Biochemist: The target is an SprT-like family protein from Pseudomonadota: MKKKKIVKDSYIVRTKKRILRDTIETEKKYTTNFKDIRNYFKIFNKSLFNNKLNPFNDVMIKRIVRGSGQCVEYISYRKGTNKFVLEMMPKYKNKMEFLNTLSHEMVHLWQQTIKKDTGNHNKLFFSFRNKFKRLNLKLSY

The starting nanobody, numbered sequentially along its chain, is: QVQLQESGGGLVQAGGSLRLSCAASGNIFNINNMGWYRQAPGKEREFVAAINTLEFTFYADSVKGRFTISRDNAKNTVYLQMNSLKPEDTAVYYCASGFGRYWGQGTQVTVSS

Every structure and outcome here comes from computational prediction, with nothing measured in a lab.

What happens with valine in place of Leu54 and tyrosine in place of Phe56, both in the binder's CDR2?

Structural biologist: Predicted affinity is far lower, and no reliable pose emerges. Leu54 sits against the target's helical Phe34, Ile37 and Arg38 and strand residue Val59, while Phe56 lies on the target's Arg38, Phe41, Lys42 and Pro55. A shorter side chain or an added hydroxyl could spoil that largely nonpolar fit.

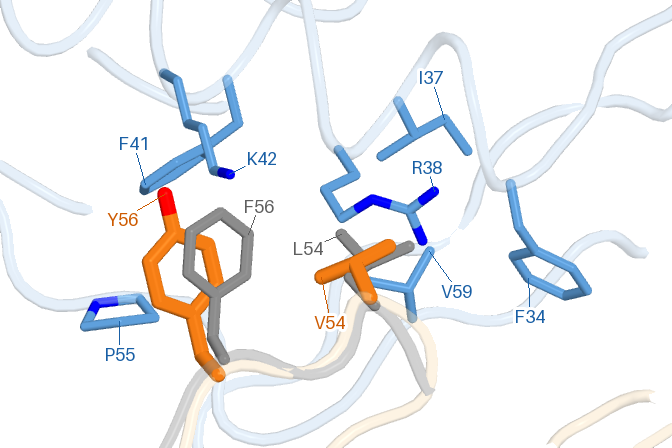
Valine in place of Leu54 and tyrosine in place of Phe56 near target Phe34 and Phe41, with old side chains gray, new ones orange and target residues blue. These views use one predicted model apiece and draw its polar contacts as dashes; the text counts only contacts that most of the models share.

Biochemist: What about tryptophan in place of Leu54?

Structural biologist: It is predicted to weaken binding greatly. The placement becomes uncertain, perhaps because the indole is too bulky for leucine's niche between the target's helix and strand.

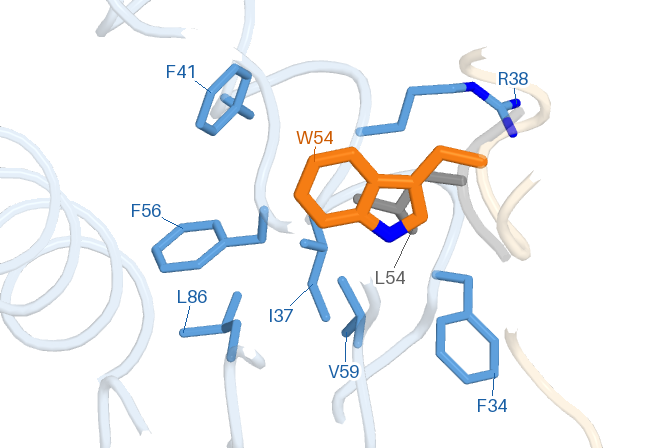
Tryptophan in place of Leu54, with target Phe34, Ile37 and Val59.

Biochemist: And arginine in place of Phe56, with tyrosine in place of Phe58, also in CDR2?

Structural biologist: The pair is predicted to be strongly deleterious, leaving no dependable pose. Arginine would bring positive charge toward the target's Arg38 and Lys42. Tyrosine might also disturb Phe58's contact with target Pro55 and Asn57.

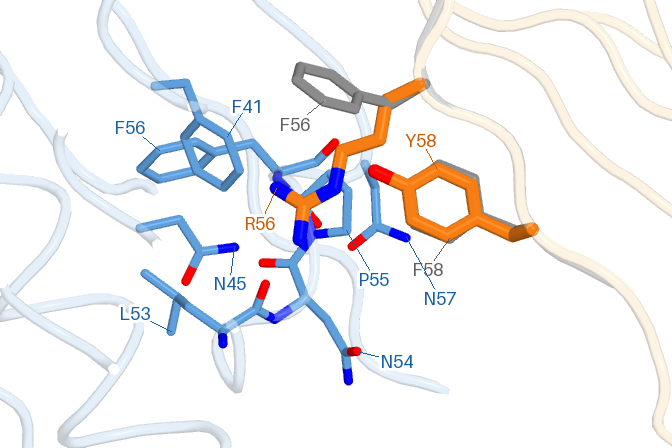
Arginine in place of Phe56 and tyrosine in place of Phe58, overlaid on the earlier pose near target Phe41, Pro55 and Asn57.

Biochemist: How does tryptophan in place of the binder's Phe56 fare?

Structural biologist: Predicted affinity is lower. The ring keeps the target's Phe41 and Pro55 and reaches the target's own Phe56, but leaves Arg38 and Lys42. Binder Leu54 also loses target Ile37, and binder Asn32 loses target Asp58, suggesting that the larger ring shifts its surroundings.

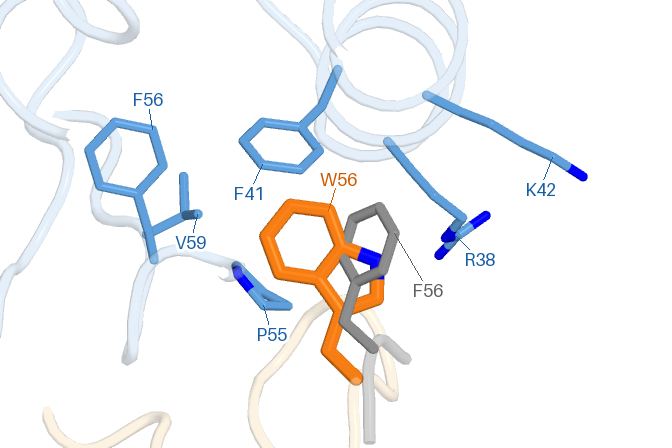
Tryptophan in place of Phe56, with target Arg38, Phe41 and Pro55.

Biochemist: Aspartate in place of Asn52, in CDR2?

Structural biologist: That is predicted to weaken binding sharply, and the pose is unresolved. Asn52 hydrogen-bonds to the backbone of target Phe56. Aspartate has a similar shape but lacks the amide donor, which may be what that bond needs.

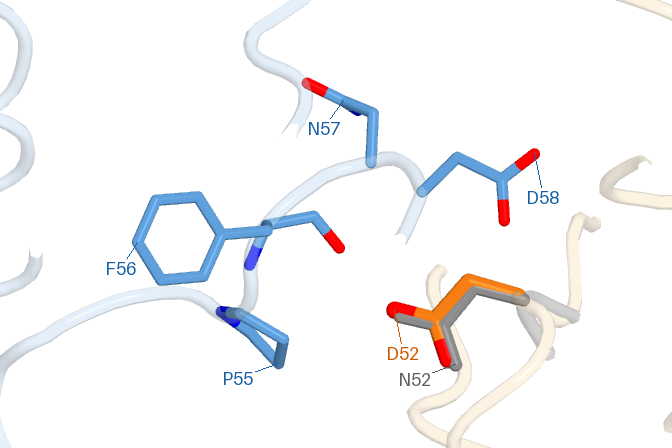
Aspartate in place of Asn52, overlaid on the earlier pose beside target Phe56 and Asp58.

Biochemist: What of tryptophan in place of Thr53 in CDR2, with threonine in place of Phe99 in CDR3?

Structural biologist: Predicted affinity falls steeply, with no trustworthy arrangement. Thr53 touches target Phe34 and hydrogen-bonds to Asp58, while Phe99 rests on target Asn57, Lys83 and Val85. Crowding at the first site or lost coverage at the second could be responsible.

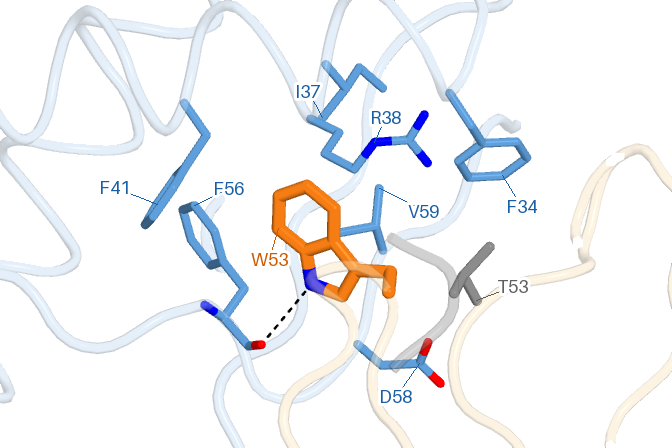
Tryptophan in place of Thr53, with target Phe34, Asp58 and Val59.

Biochemist: Leucine in place of Asn52, plus glutamate in place of Leu54?

Structural biologist: This round is predicted to be highly deleterious. The complex is too uncertain to read, but leucine's side chain cannot hydrogen-bond, and glutamate would bring charge against the target's nonpolar Ile37 and Val59.

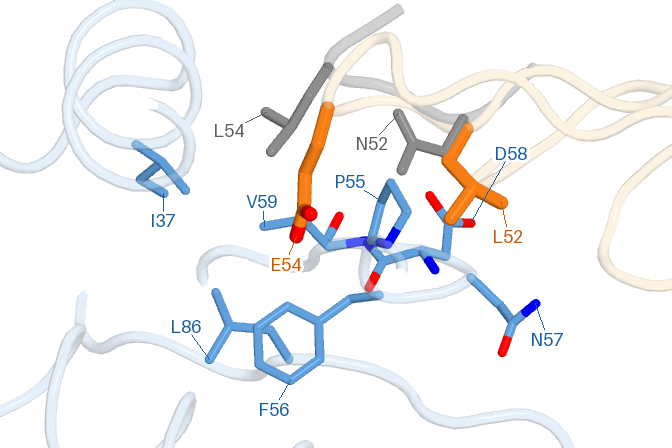
Leucine in place of Asn52 and glutamate in place of Leu54, overlaid on the earlier pose near target Ile37, Phe56 and Val59.

Biochemist: And arginine in place of Gly98, in CDR3?

Structural biologist: It is predicted to be beneficial, so this variant replaces the starting sequence as the working design. Neither residue touches the target consistently, and binder Asn32 loses its packing against target Asp58. The contacts do not explain the gain.

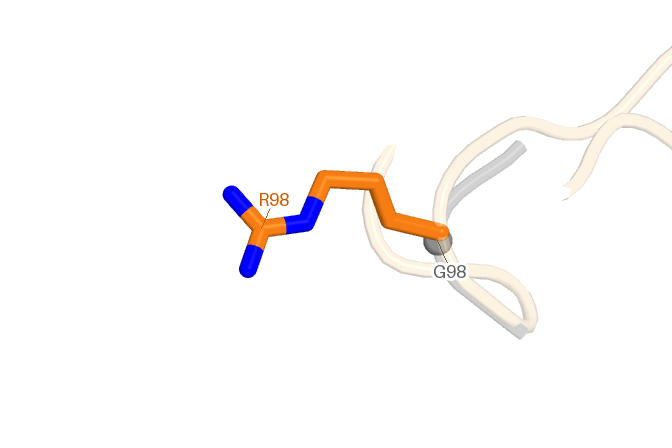
Arginine in place of Gly98, with no target residue near enough to draw.

Biochemist: On that background, what about glutamine in place of Phe56 and aspartate in place of Phe99?

Structural biologist: Predicted affinity is much lower, without a credible pose. Polar groups replace the rings covering the target's Phe41 and Pro55 at one site and Lys83 and Val85 at the other, plausibly costing nonpolar contact.

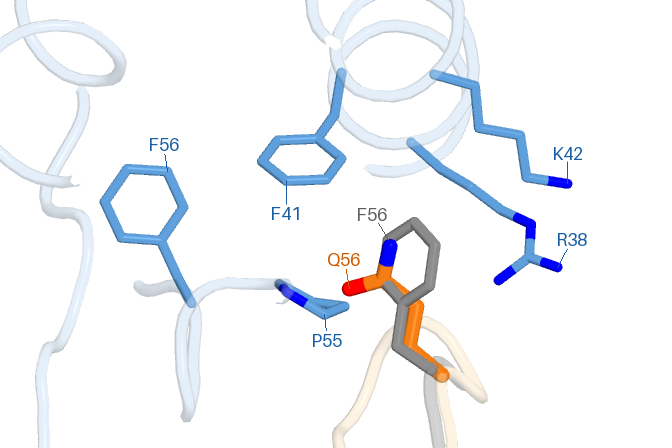
Glutamine in place of Phe56, overlaid on the earlier pose by target Phe41 and Pro55.

Biochemist: Threonine in place of Asn33 in CDR1, with proline in place of Thr53?

Structural biologist: The pair is predicted to be neutral, and the working design stays. Thr33 hydrogen-bonds to target Asp58 but lacks asparagine's bond to the Asn57 backbone. Pro53 keeps target Phe34 and gives up the bonds to Asp58. New salt bridges, from binder Glu44 and Glu55 to target Arg78 and Arg38 respectively, may offset the losses.

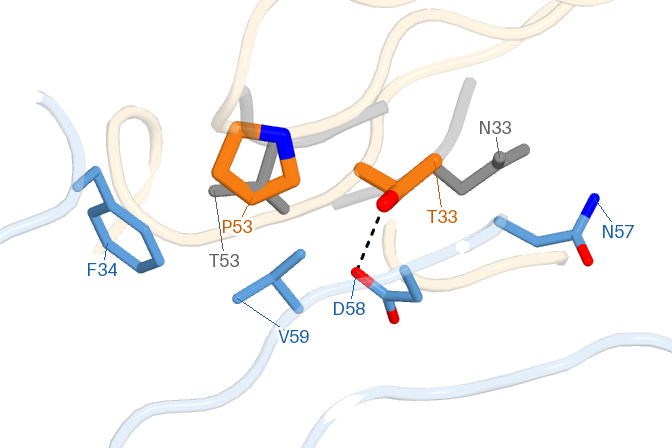
Threonine in place of Asn33 and proline in place of Thr53, with target Phe34, Asn57 and Asp58.

Biochemist: Serine in place of Asn33, and alanine in place of Glu55 in CDR2?

Structural biologist: They are predicted to weaken binding. Ser33 retains contact with target Asp58 but not the bond to Asn57. Glu55 only grazes target Arg38, as does alanine, though losing a negative charge there may matter. Neither change can be singled out.

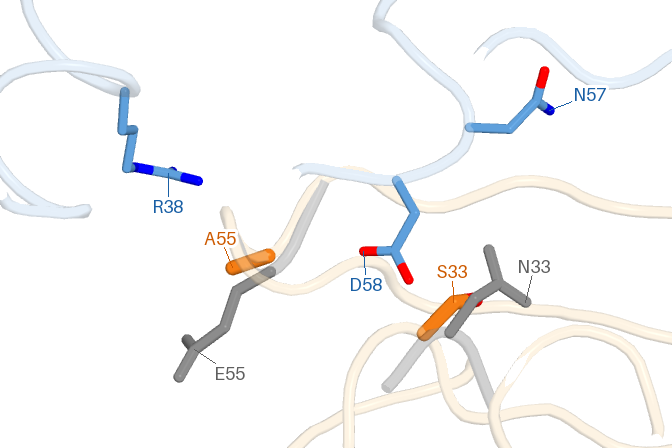
Serine in place of Asn33 and alanine in place of Glu55, with target Arg38, Asn57 and Asp58.

Biochemist: What about phenylalanine in place of Leu54 and leucine in place of Phe99?

Structural biologist: Predicted affinity drops heavily, and no pose is convincing. Both sites remain hydrophobic, so shape may matter, whether beside the target's Ile37 or over its Lys83.

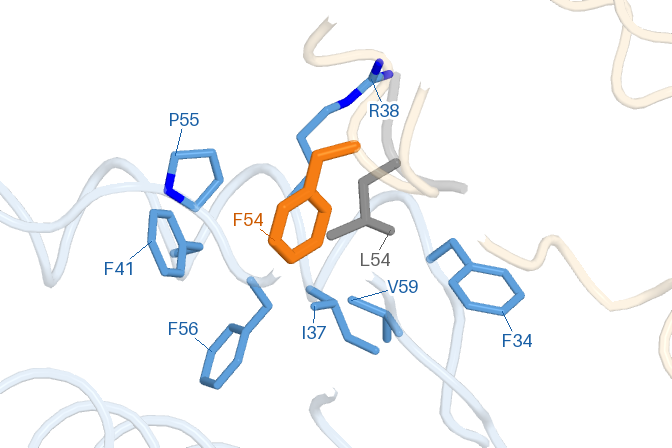
Phenylalanine in place of Leu54, with target Phe34, Ile37 and Val59.

Biochemist: And leucine in place of Asn52 by itself?

Structural biologist: It is predicted to be severely deleterious, with the docking left uncertain. In the working design, Asn52 touches target Asp58 as well as bonding to the Phe56 backbone. Leucine and aspartate both lack its amide, which points to that group's importance.

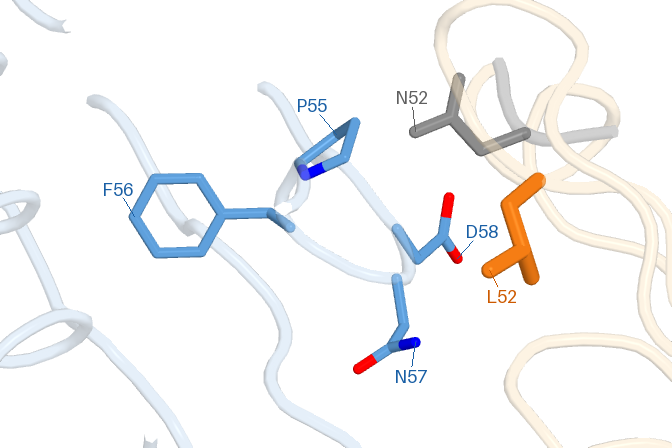
Leucine in place of Asn52, with target Phe56 and Asp58.

Biochemist: Phenylalanine in place of Leu54, together with tyrosine in place of Phe56?

Structural biologist: Predicted affinity is far lower, again without a reliable pose. Both side chains grow against the target's helix around Arg38, which may leave too little room, though neither change is isolated.

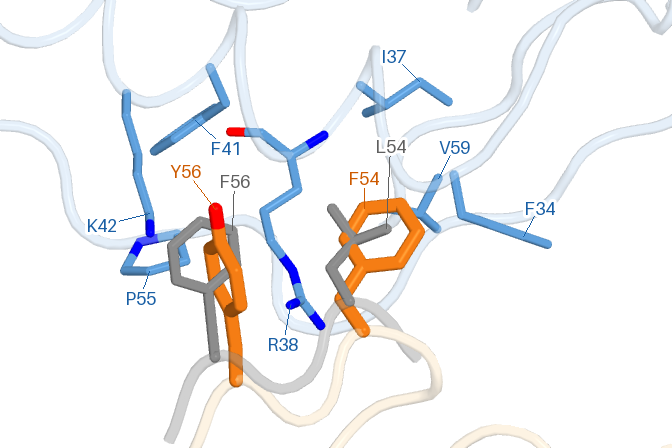
Phenylalanine in place of Leu54 and tyrosine in place of Phe56, with target Ile37, Arg38 and Phe41.

Biochemist: Tyrosine in place of Thr53?

Structural biologist: That is predicted to weaken binding drastically, and no clear pose remains. Since the variant with proline is tolerated, bulk between target Phe34 and Asp58 seems a likelier cause than lost hydrogen bonds.

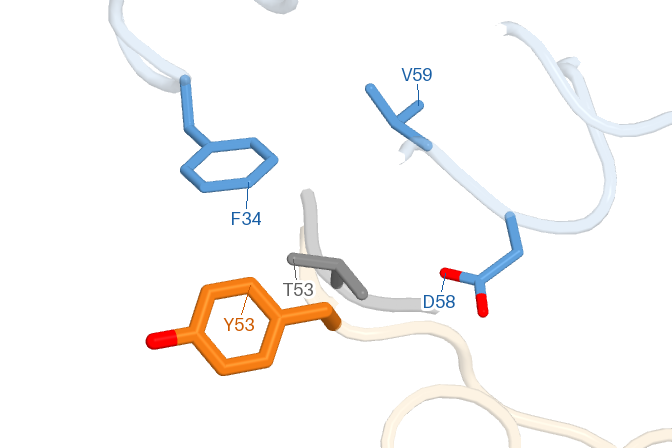
Tyrosine in place of Thr53, with target Phe34, Asp58 and Val59.

Biochemist: Isoleucine in place of Glu55, with serine in place of Phe56?

Structural biologist: The combination is predicted to be very deleterious, with no settled placement. Serine is probably too small to cover target Phe41 and Pro55, and isoleucine removes the negative charge near Arg38.

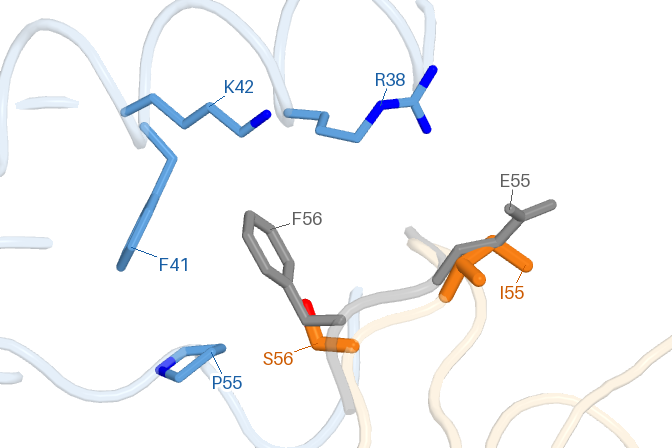
Isoleucine in place of Glu55 and serine in place of Phe56, with target Arg38, Phe41 and Pro55.

Biochemist: Glycine in place of Asn32 in CDR1, with proline in place of Thr53?

Structural biologist: Predicted affinity is higher, and both changes enter the working design. Position 32 only brushes target Asp58 either way, while Pro53 keeps Phe34 without threonine's hydrogen bonds. Binder Arg98 now reaches target Met60 and Phe99 reaches Asp58, although binder Asn52, Phe56 and Phe58 lose some packing. Proline may stiffen CDR2 and glycine may let CDR1 adjust, but the credit cannot be divided.

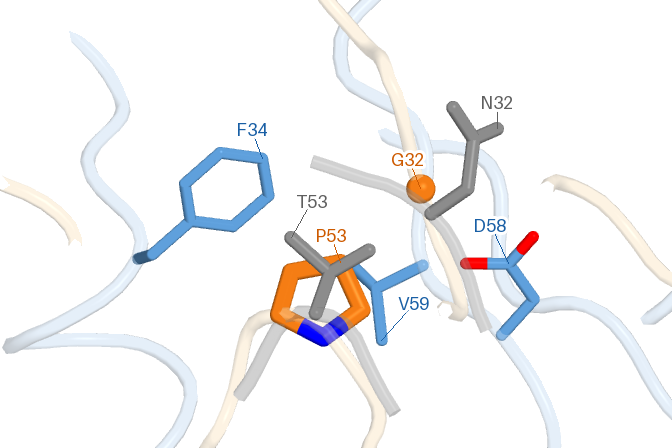
Glycine in place of Asn32 and proline in place of Thr53, with target Phe34, Asp58 and Val59.

Biochemist: Aspartate in place of Phe29 and alanine in place of Asn33, both in CDR1?

Structural biologist: The pair is predicted to strengthen binding and is carried forward. Asp29 lightly touches target Met60, where phenylalanine had no consistent contact. Ala33 keeps its backbone hydrogen bond and packing with target Asp58 but loses the bond to Asn57, and binder Phe99 leaves Asp58. These contacts offer no clear reason for the gain.

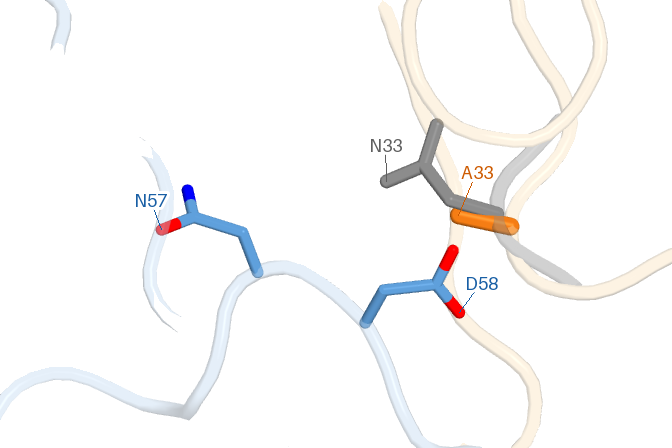
Alanine in place of Asn33, with target Asn57 and Asp58.

Biochemist: Which design comes out best overall?

Structural biologist: The one carrying Asp29, Gly32, Ala33, Pro53 and Arg98. Its predicted affinity is far higher than the starting nanobody's, and its interface is confidently modelled: QVQLQESGGGLVQAGGSLRLSCAASGNIDNIGAMGWYRQAPGKEREFVAAINPLEFTFYADSVKGRFTISRDNAKNTVYLQMNSLKPEDTAVYYCASRFGRYWGQGTQVTVSS

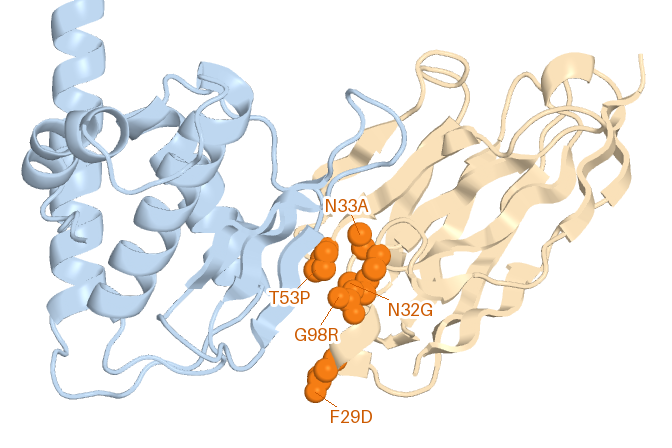
The whole final complex, with the target pale blue, the binder pale orange and side chains that differ from the start as orange spheres.

Biochemist: So what does this target want from a binder?

Structural biologist: The predictions favor a closely fitted CDR2. That means Leu54 against target Phe34, Ile37, Arg38 and Val59, Phe56 over target Phe41, Lys42 and Pro55, and Asn52's amide at the backbone of target Phe56. Compact Pro53 suits target Phe34 and Val59, and Glu55 forms a salt bridge with target Arg38.

Around that core, they favor a small residue at binder position 33, with its backbone bonded to target Asp58, and arginine at 98, which ends up against target Met60. Binder Phe58 and Phe99 cover target Asn57, with Phe99 also on Lys83, though neither is tested alone. They disfavor large aromatics at binder positions 53 and 54, tryptophan at 56 and loss of the amide at 52. Every variant replacing the binder's Leu54 or Phe56 is predicted to bind more weakly, so those are best kept.